Scientist: A phenylalanine sits among charged residues at this site on the target, a disease resistance protein from Malvaceae.

The target sequence is: MIGRGGSSVSMEYLKVSNFKELFDSSYNLSSLKFLSLMELTELRVIWNGSIQAVNFQNLTELNVGDSISLRYVFSPTIARNLPRLSVLRIFDCEELEQNIENDQTSSQHHLHPICFPSLAEVSIRDCENLKYLFPVTFAHGGILKLKTISLEKVSKLEQVFEGDEANVSKDEEKVIHLPQLTDLKLSELPNLMIFSPVSYHFVSPSLEDLKVGGCPNITTRFSVDSKQSVHAKTQASQSDDETIVEESAAAQGTTWPAGSDISWRAF

The starting binder, a nanobody numbered sequentially rather than by an antibody scheme, is: QVQLQESGGGLVQPGGSLRLSCAASGSTFDILKMGWYRQAPGKQRELVAAITRSGRAKYADSVKGRFTISRDNAKNTVYLQMNSLKPEDTAVYYCTAFILEDFQEYWGQGTQVTVSS

Predicted structure:
């Protein structure tokens, strides 16, 4: 166990408990690859917001669990400086409202979108107050290596990729590729309305396993095209040809009705 | 890789008590949460109680005040003390364990609990 103000240690693995605020500018853990934060019931901030330099250049895996006071995982500054983060697993963080704190300086010009360039897995379970996985701006180039998305028992989740239509042209649909995504699981998400905003059309050409269950309110439709690419698109209105879609979705692996359970494998 | 073995089920009269046990065995693993689900004939499976490694417990409303979940982390064993049993509690009770290494939930084979006069 390493506490606040503890000794500097060169290590690849760290497990911590019993702290309200874990890291500030006095820590240098540049060799750290695996961080597991478990049962930290009073933890509110993992990284102090005043940190100017990120010493987690080698961090590859972050597990955050049973940390019931944590309202966000990353500050915007830290999130921009995790070049090797590959695995993010979050569970039983019942106060968690968003993964990345709102950047009050996000109105500053020329700030690039937050990017997890090496992220391959994100798995979140039993985080009852989490409202979305990531901002939709992540999909513009910030998660190109993503292979697995698993969201389970996140009762207040409303969107997977969160966005606002205010800054998007109404006559333009954005096609977003998740080229390495192989596994997508959406399970027990009763308030999930959309995978992404209406103006976004997600395409997953490498998807091998699609599971959707317990998502009765989702309006996004999933379909498989002739090249075995999986598409996720939210309809703009209820007046879309729901009857035609239902008829065309009669066969498995073509198009599923919104809100239906899906268990599909490419092979 | 992980095997869950339930025990302690049986037949009991209304108002009686039973204690269920479930031991997890297998390879080295980090069990984040253990719990109990139940399924009555013709009904959907439902959560009864769950407990985290730190000891935080949650209960279904239908069993609050009557059932108590506990766990022994050294033995990787979860317990369900069921008091004031009612005929509505009749079901197969399944043990679950959620494992960090593969981020998956494992299920036991179930144990029958029958509450009848």
């Amino acid at each position: 166990m390493i506490g606040r103000g503890g000794s500097s240690v060169s290590m690849e693995y760290l497990k911590v408990s019993n702290f309200k605020e874990l890291f500030d500018s006095s820590y240098n853990l540049s060799s750290l690859k695996f961080l597991s934060l478990m049962e930290l019931t009073e933890l509110r901030v993992i990284w102090n917001g005043s940190i100017q330099a990120v010493n987690f250049q080698n961090l590859t895996e972050l597990n955050v669990g049973d940390s019931i006071s944590l309202r966000y995982v990353f500050s915007p500054t830290i999130a921009r400086n995790l070049p090797r983060l590959s695995v993010l697993r979050i569970f039983d963080c019942e106060e968690l409202e968003q993964n990345i704190e709102n950047d009050q300086t996000s109105s500053q010009h020329h700030l690039h979108p937050i990017c997890f360039p090496s992220l391959a897995e994100v798995s979140i379970r039993d985080c009852e107050n989490l409202k979305y996985l990531f901002p939709v701006t992540f999909a513009h180039g910030g998660i190109l290596k993503l292979k697995t998305i698993s969201l389970e028992k996140v009762s207040k989740l409303e969107q997977v990729f969160e966005g606002d239509e205010a800054n998007v042209s109404k006559d333009e649909e954005k096609v977003i590729h998740l080229p390495q995504l192989t596994d997508l699981k959406l399970s027990e998400l009763p308030n999930l309305m959309i995978f992404s905003p209406v103006s976004y059309h997600f395409v997953s050409p490498s998807l091998e396993d699609l599971k959707v269950g317990g998502c009765p309110n989702i309006t996004t439709r999933f379909s498989v095209d002739s090249k075995q690419s999986v598409h996720a698109k939210t309809q703009a209105s209820q007046s879309d040809d729901e009857t035609i879609v239902e008829e065309s979705a009669a066969a498995q692996g073509t198009t599923w009705p919104a809100g239906s359970d899906i268990s599909w494998r490419a092979f | 890789q992980v095997q869950l073995q339930e025990s302690g089920g049986g037949l009991v009269q209304p108002g009686g008590s039973l204690r269920l046990s479930c031991a997890a065995s297998g390879s080295t693993f980090d069990i984040l949460k253990m719990g109990w689900y139940r399924q009555a004939p013709g009904k959907q499976r439902e959560l009864v109680a769950a407990i985290t490694r730190s000891g935080r417990a949650k209960y279904a409303d239908s069993v609050k005040g009557r059932f108590t979940i506990s766990r022994d982390n050294a033995k990787n064993t979860v317990y369900l003390q069921m008091n004031s049993l009612k005929p509505e509690d009749t079901a197969v009770y399944y043990c679950t364990a959620f494992i960090l290494e593969d981020f998956q939930e494992y299920w036991g084979q179930g144990t029958q609990v029958t509450v009848s006069s």

Colleague: That phenylalanine is target F91. All the structures and binding effects we discuss are predictions, not measurements. Each candidate adds mutations to the template, the best binder so far.

Scientist: Binder L32 rests on target F91, L100 rests on M38, and the backbones of L100 and E101 hydrogen-bond to target R89. Verdict on L32->A + L100->W + E101->D?

Colleague: Beneficial, as predicted by the structures, so this becomes the template. A32 still touches F91, W100 spans target M38, N63 and F91, and D101 only grazes R89. The broad indole plausibly covers the strands better, though no mutation can take sole credit.

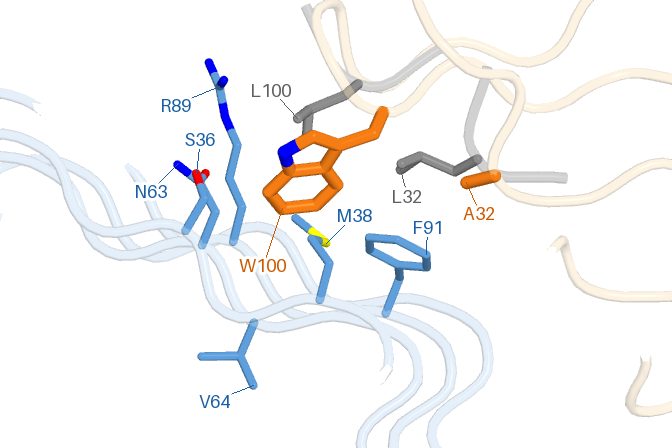
L100->W and L32->A, old side chains gray and new ones orange, with target M38, N63 and F91 in blue. Throughout, dashed lines are the polar contacts of just the one model drawn; the discussion ignores those that don't recur across predictions.

Scientist: Binder D30 has no stable partner, while F98 lies against target F91 and R125. Does D30->S + F98->Y bind less or more avidly than the template?

Colleague: Less avidly, in the prediction. S30 brushes target K15 and Y98 keeps both partners, but binder F103 loses target S123 and R125, and T52 loses its hydrogen bond to target D66. The added hydroxyl may disturb neighboring packing.

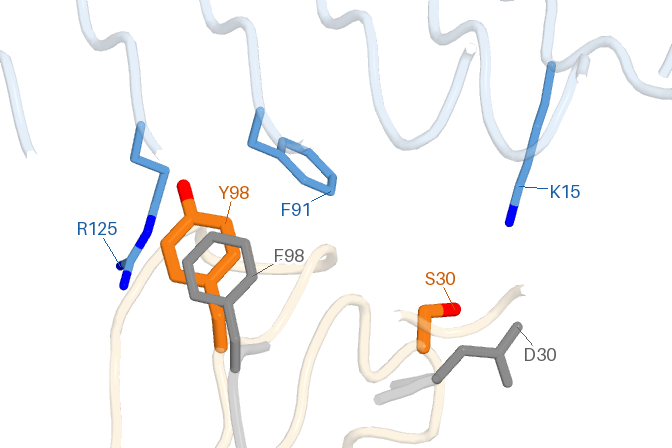
F98->Y and D30->S with target K15, F91 and R125.

Scientist: Binder R53 forms a salt bridge with target E39, near K15, and E105 pairs with target R125 and K153. Say whether R53->Q + E105->R raises binding.

Colleague: It doesn't; predicted binding drops sharply. Q53 hardly reaches K15 or E39, and R105 puts positive charge beside R125. Other polar contacts rearrange, with binder Y37 losing its hydrogen bond to K153. Lost charge pairing is the likely cost.

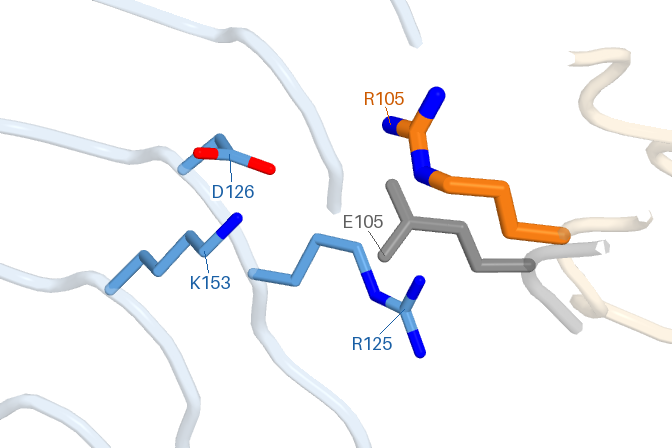
E105->R with target R125, D126 and K153.

Scientist: Binder K33 pairs with target D92 and D126, R53 with E39, and R56 with D66 and E94 while touching I68. Is K33->R + R53->K + R56->E an improvement or a regression?

Colleague: A large predicted regression. R33 keeps both bridges, K53 touches E39 without bridging, and E56 faces E94. An acid probably suits this acidic loop region poorly.

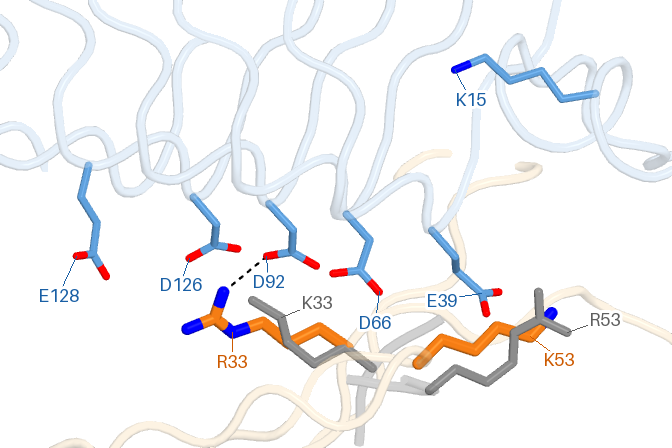
K33->R and R53->K with target E39, D92 and D126.

Scientist: Binder K58 bridges to target E94 and E128, F98 touches F91 and R125, and W100 covers M38, N63 and F91. Verdict on K58->T + F98->L + W100->F?

Colleague: Strongly detrimental, as modelled. The binder shifts: T58 has no lasting partner, L98 keeps only F91, and F100 lies on target K15, S36 and M38. Smaller side chains and lost bridges could both contribute.

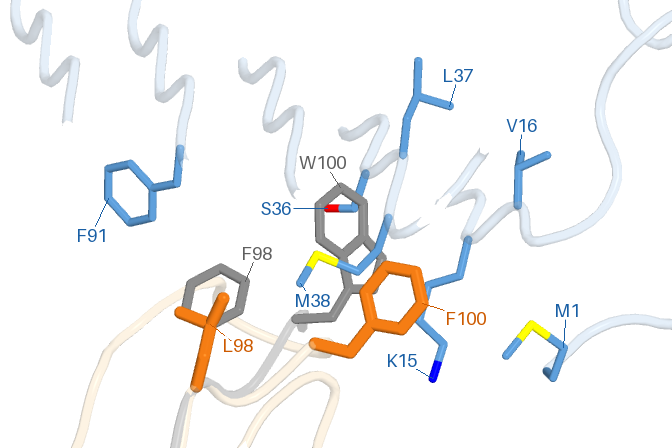
W100->F and F98->L, the old binder overlaid on the new pose, with target K15, S36, M38 and F91.

Scientist: Neither F29 nor Q104 of the binder steadily touches the target. Does F29->D + Q104->R bind less or more avidly?

Colleague: More avidly, by prediction, and both mutations carry forward. Neither new residue makes a stable contact, and binder K58 loses its bridge to target E94, so the contacts don't explain the gain.

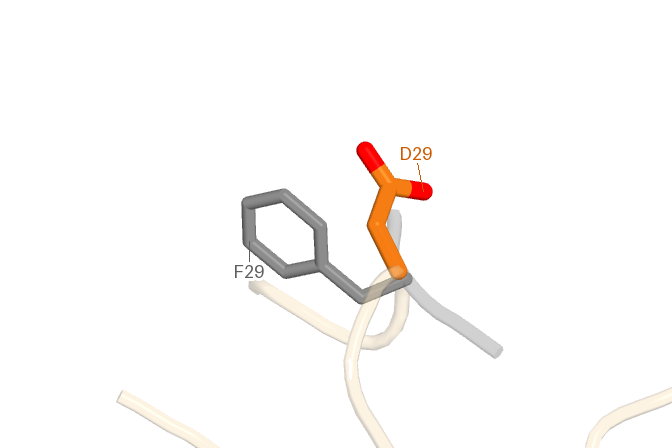
F29->D, with no target residue near enough to draw.

Scientist: Binder D30 and D102 also lack stable partners. Say whether D30->N + D102->N raises binding.

Colleague: It does in the model, making this the template. Neither asparagine gains a partner, so contacts offer no explanation. Shedding negative charge might ease the approach to an acid-rich site.

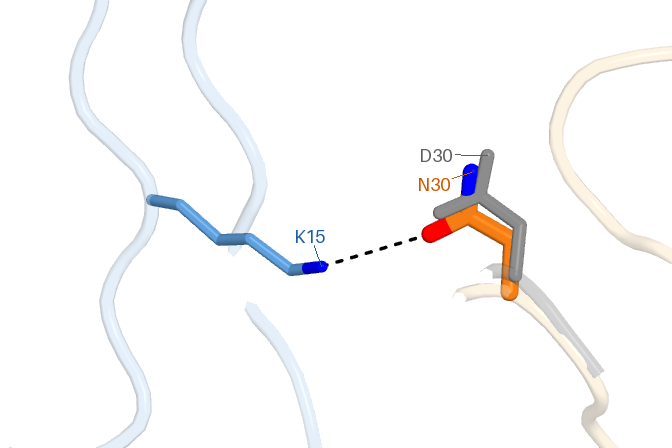
D30->N with target K15.

Scientist: Binder S54 hydrogen-bonds to target D66, and R56 now touches I68 and pairs with E94. Is S54->N + R56->V an improvement or a regression?

Colleague: A computed regression. N54 rests against target E39 and D66 without the hydrogen bonding, and V56 holds nothing steadily. Valine presumably lacks both the reach and the charge for E94.

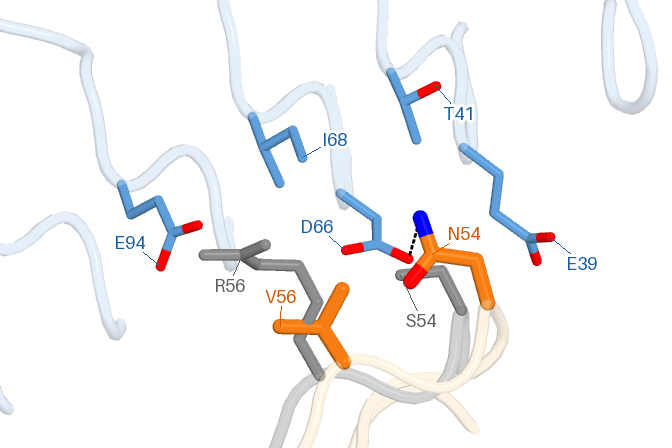
S54->N and R56->V with target E39, D66, I68 and E94.

Scientist: Binder T52 hydrogen-bonds to target D66 and touches D92, R56 meets I68 and E94, and F103 lies across R89, F91, S123, I124 and R125. Verdict on T52->I + R56->Q + F103->V?

Colleague: Predicted to be very detrimental. The binder cannot be placed reliably, so its new contacts are unknown. Losing a hydroxyl, a charge and a ring together may remove too much support.

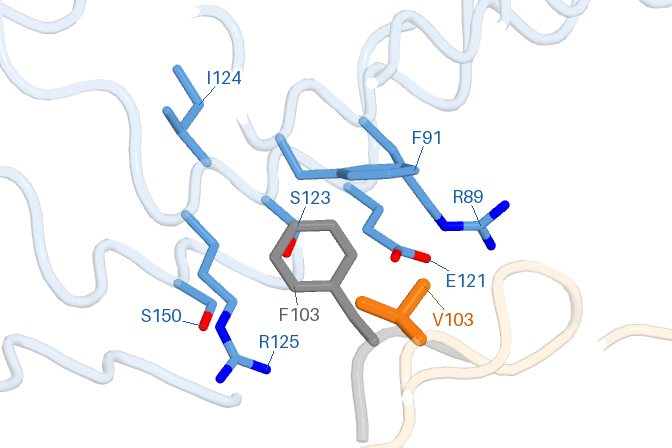
F103->V with target R89, F91, S123, I124 and R125.

Scientist: Binder K58 pairs with target E128, F98 touches F91 and R125, and R104 has no regular partner. Does K58->D + F98->L + R104->N bind less or more avidly?

Colleague: Far less avidly, as computed. D58 and N104 make no stable contact, L98 keeps only R125, and binder F103 loses target I124. The charge reversal and thinner packing are both plausible causes.

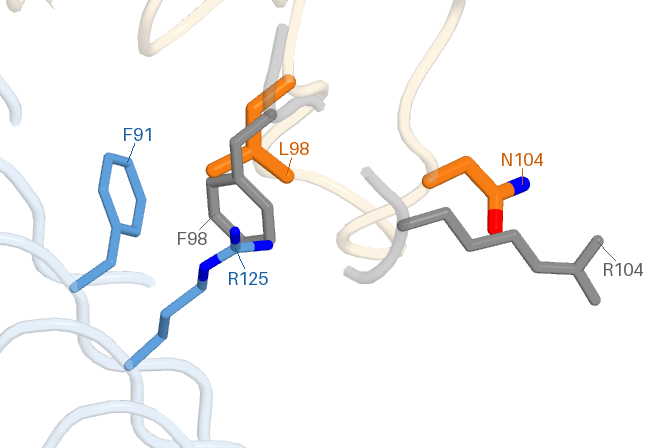
F98->L and R104->N with target F91 and R125.

Scientist: Binder R53 bridges to target E39, and W100 covers M38, N63 and F91. Say whether R53->G + W100->L raises binding.

Colleague: It doesn't; expected binding is much lower. G53 scarcely meets E39, while L100 keeps tryptophan's partners and adds a backbone hydrogen bond to target R89. That suggests the lost bridge matters, though leucine's smaller surface may too.

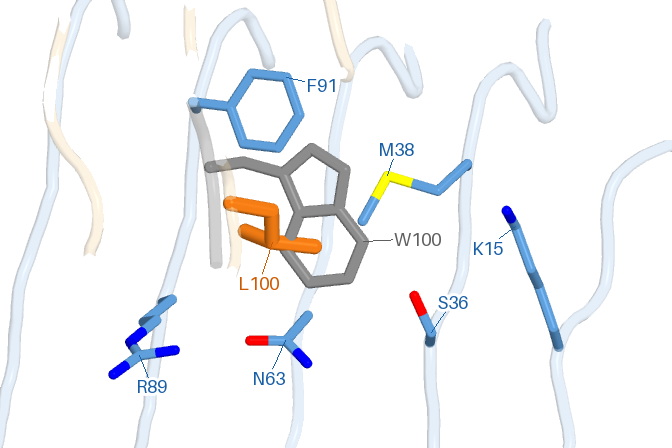
W100->L with target M38, N63, R89 and F91.

Scientist: Binder N30 has no stable contact, D101 makes a backbone hydrogen bond to target R89, and F103 spans the strands from R89 to R125. Is N30->S + D101->E + F103->P an improvement or a regression?

Colleague: A steep regression in the model. S30 stays unengaged and E101 keeps the bond, but P103 touches only R89. Proline probably cannot replace the aromatic surface, and it may constrain the loop.

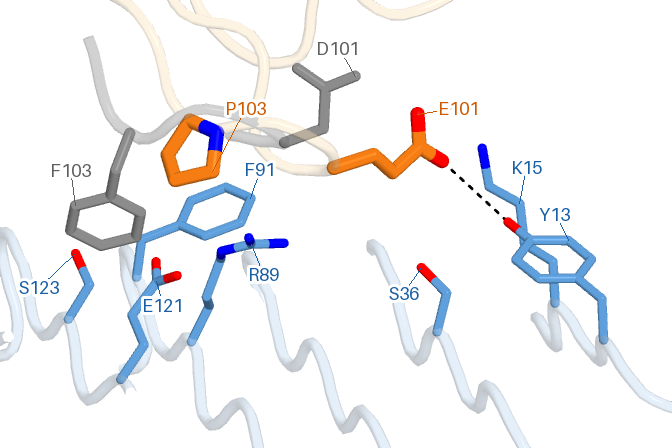
F103->P and D101->E with target R89, F91 and S123.

Scientist: Binder K33 pairs with target D92 and D126, K58 pairs with E128, and W100 rests on M38, N63 and F91. Verdict on K33->T + K58->N + W100->L?

Colleague: Highly detrimental to predicted binding. T33 only hydrogen-bonds to D92, N58 disengages, and L100 misses N63. Short neutral side chains seem poor substitutes for lysines facing these acids.

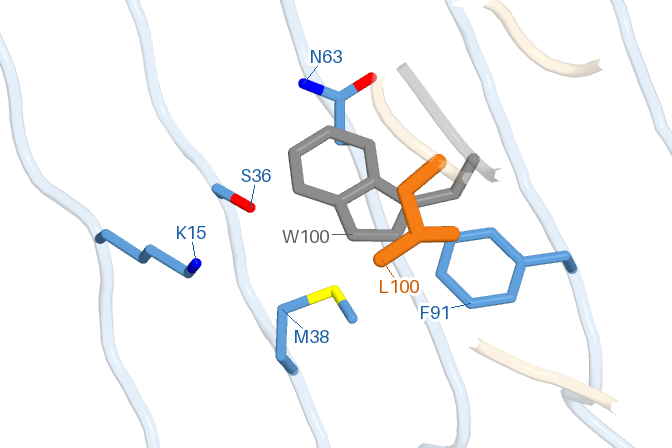
W100->L with target M38, N63 and F91.

Scientist: Binder R53 holds target E39, F103 covers the patch around F91, and E105 bridges to R125 and K153, near E152. Does R53->Y + F103->R + E105->K bind less or more avidly?

Colleague: Much less avidly, the prediction says. No trustworthy arrangement emerges, so contacts can't supply a reason. New positive charges might be repelled by target R89, R125 and K153.

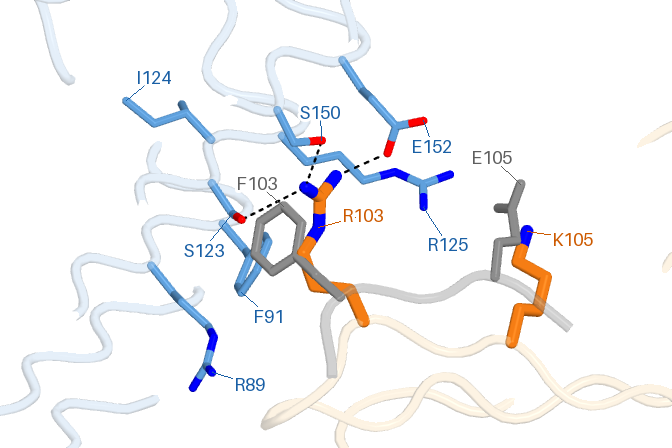
F103->R and E105->K with target R89, F91, R125 and E152.

Scientist: Binder A32 touches target F91, while T52 hydrogen-bonds to D66 and touches D92. Say whether A32->H + T52->K raises binding.

Colleague: It doesn't; modelled binding falls greatly. H32 adds contact with D66 and a hydrogen bond to D92, and K52 bridges to target D66 and E94. However, binder S54 loses its hydrogen bonding to D66, and R53 its packing against target E39. The bulkier residues may displace well-placed neighbors.

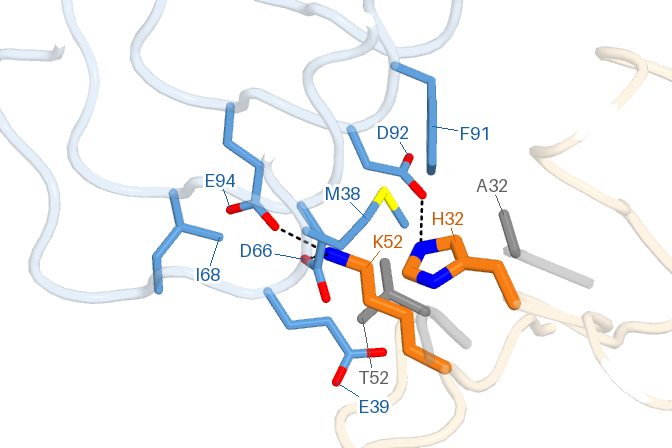
T52->K and A32->H with target D66, F91, D92 and E94.

Scientist: Which design comes out best?

Colleague: The one carrying F29->D + D30->N + L32->A + L100->W + E101->D + D102->N + Q104->R. It is predicted to bind far better than the start, with a confidently modelled interface.

Its sequence is: QVQLQESGGGLVQPGGSLRLSCAASGSTDNIAKMGWYRQAPGKQRELVAAITRSGRAKYADSVKGRFTISRDNAKNTVYLQMNSLKPEDTAVYYCTAFIWDNFREYWGQGTQVTVSS

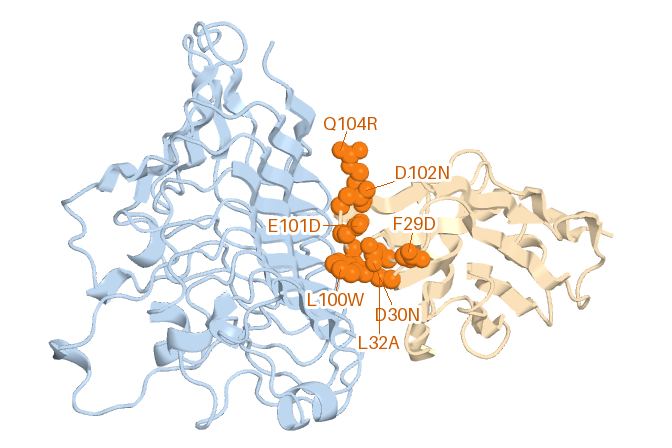
The whole final complex, target pale blue and binder pale orange, with side chains that differ from the start as orange spheres.

Scientist: What does this target want from a binder?

Colleague: The predictions favor aromatic CDR3 residues, F98, W100 and F103, around target F91, with a small A32 alongside. They favor positive side chains facing the acidic loops: binder K33 at target D92 and D126, R53 at E39, R56 at E94, and K58 at E128. Binder E105 supplies the opposite charge for target R125 and K153. Hydrogen bonds complete the interface, from compact T52 and S54 to target D66, from Y37 to K153, and through the backbone between D101 and target R89.

The mutations come in groups, so individual roles remain inferences, and some gains arise away from direct contacts. Still, the predictions argue against shrinking the aromatics, removing or reversing paired charges, and crowding positions 32 and 52, even when that creates new salt bridges.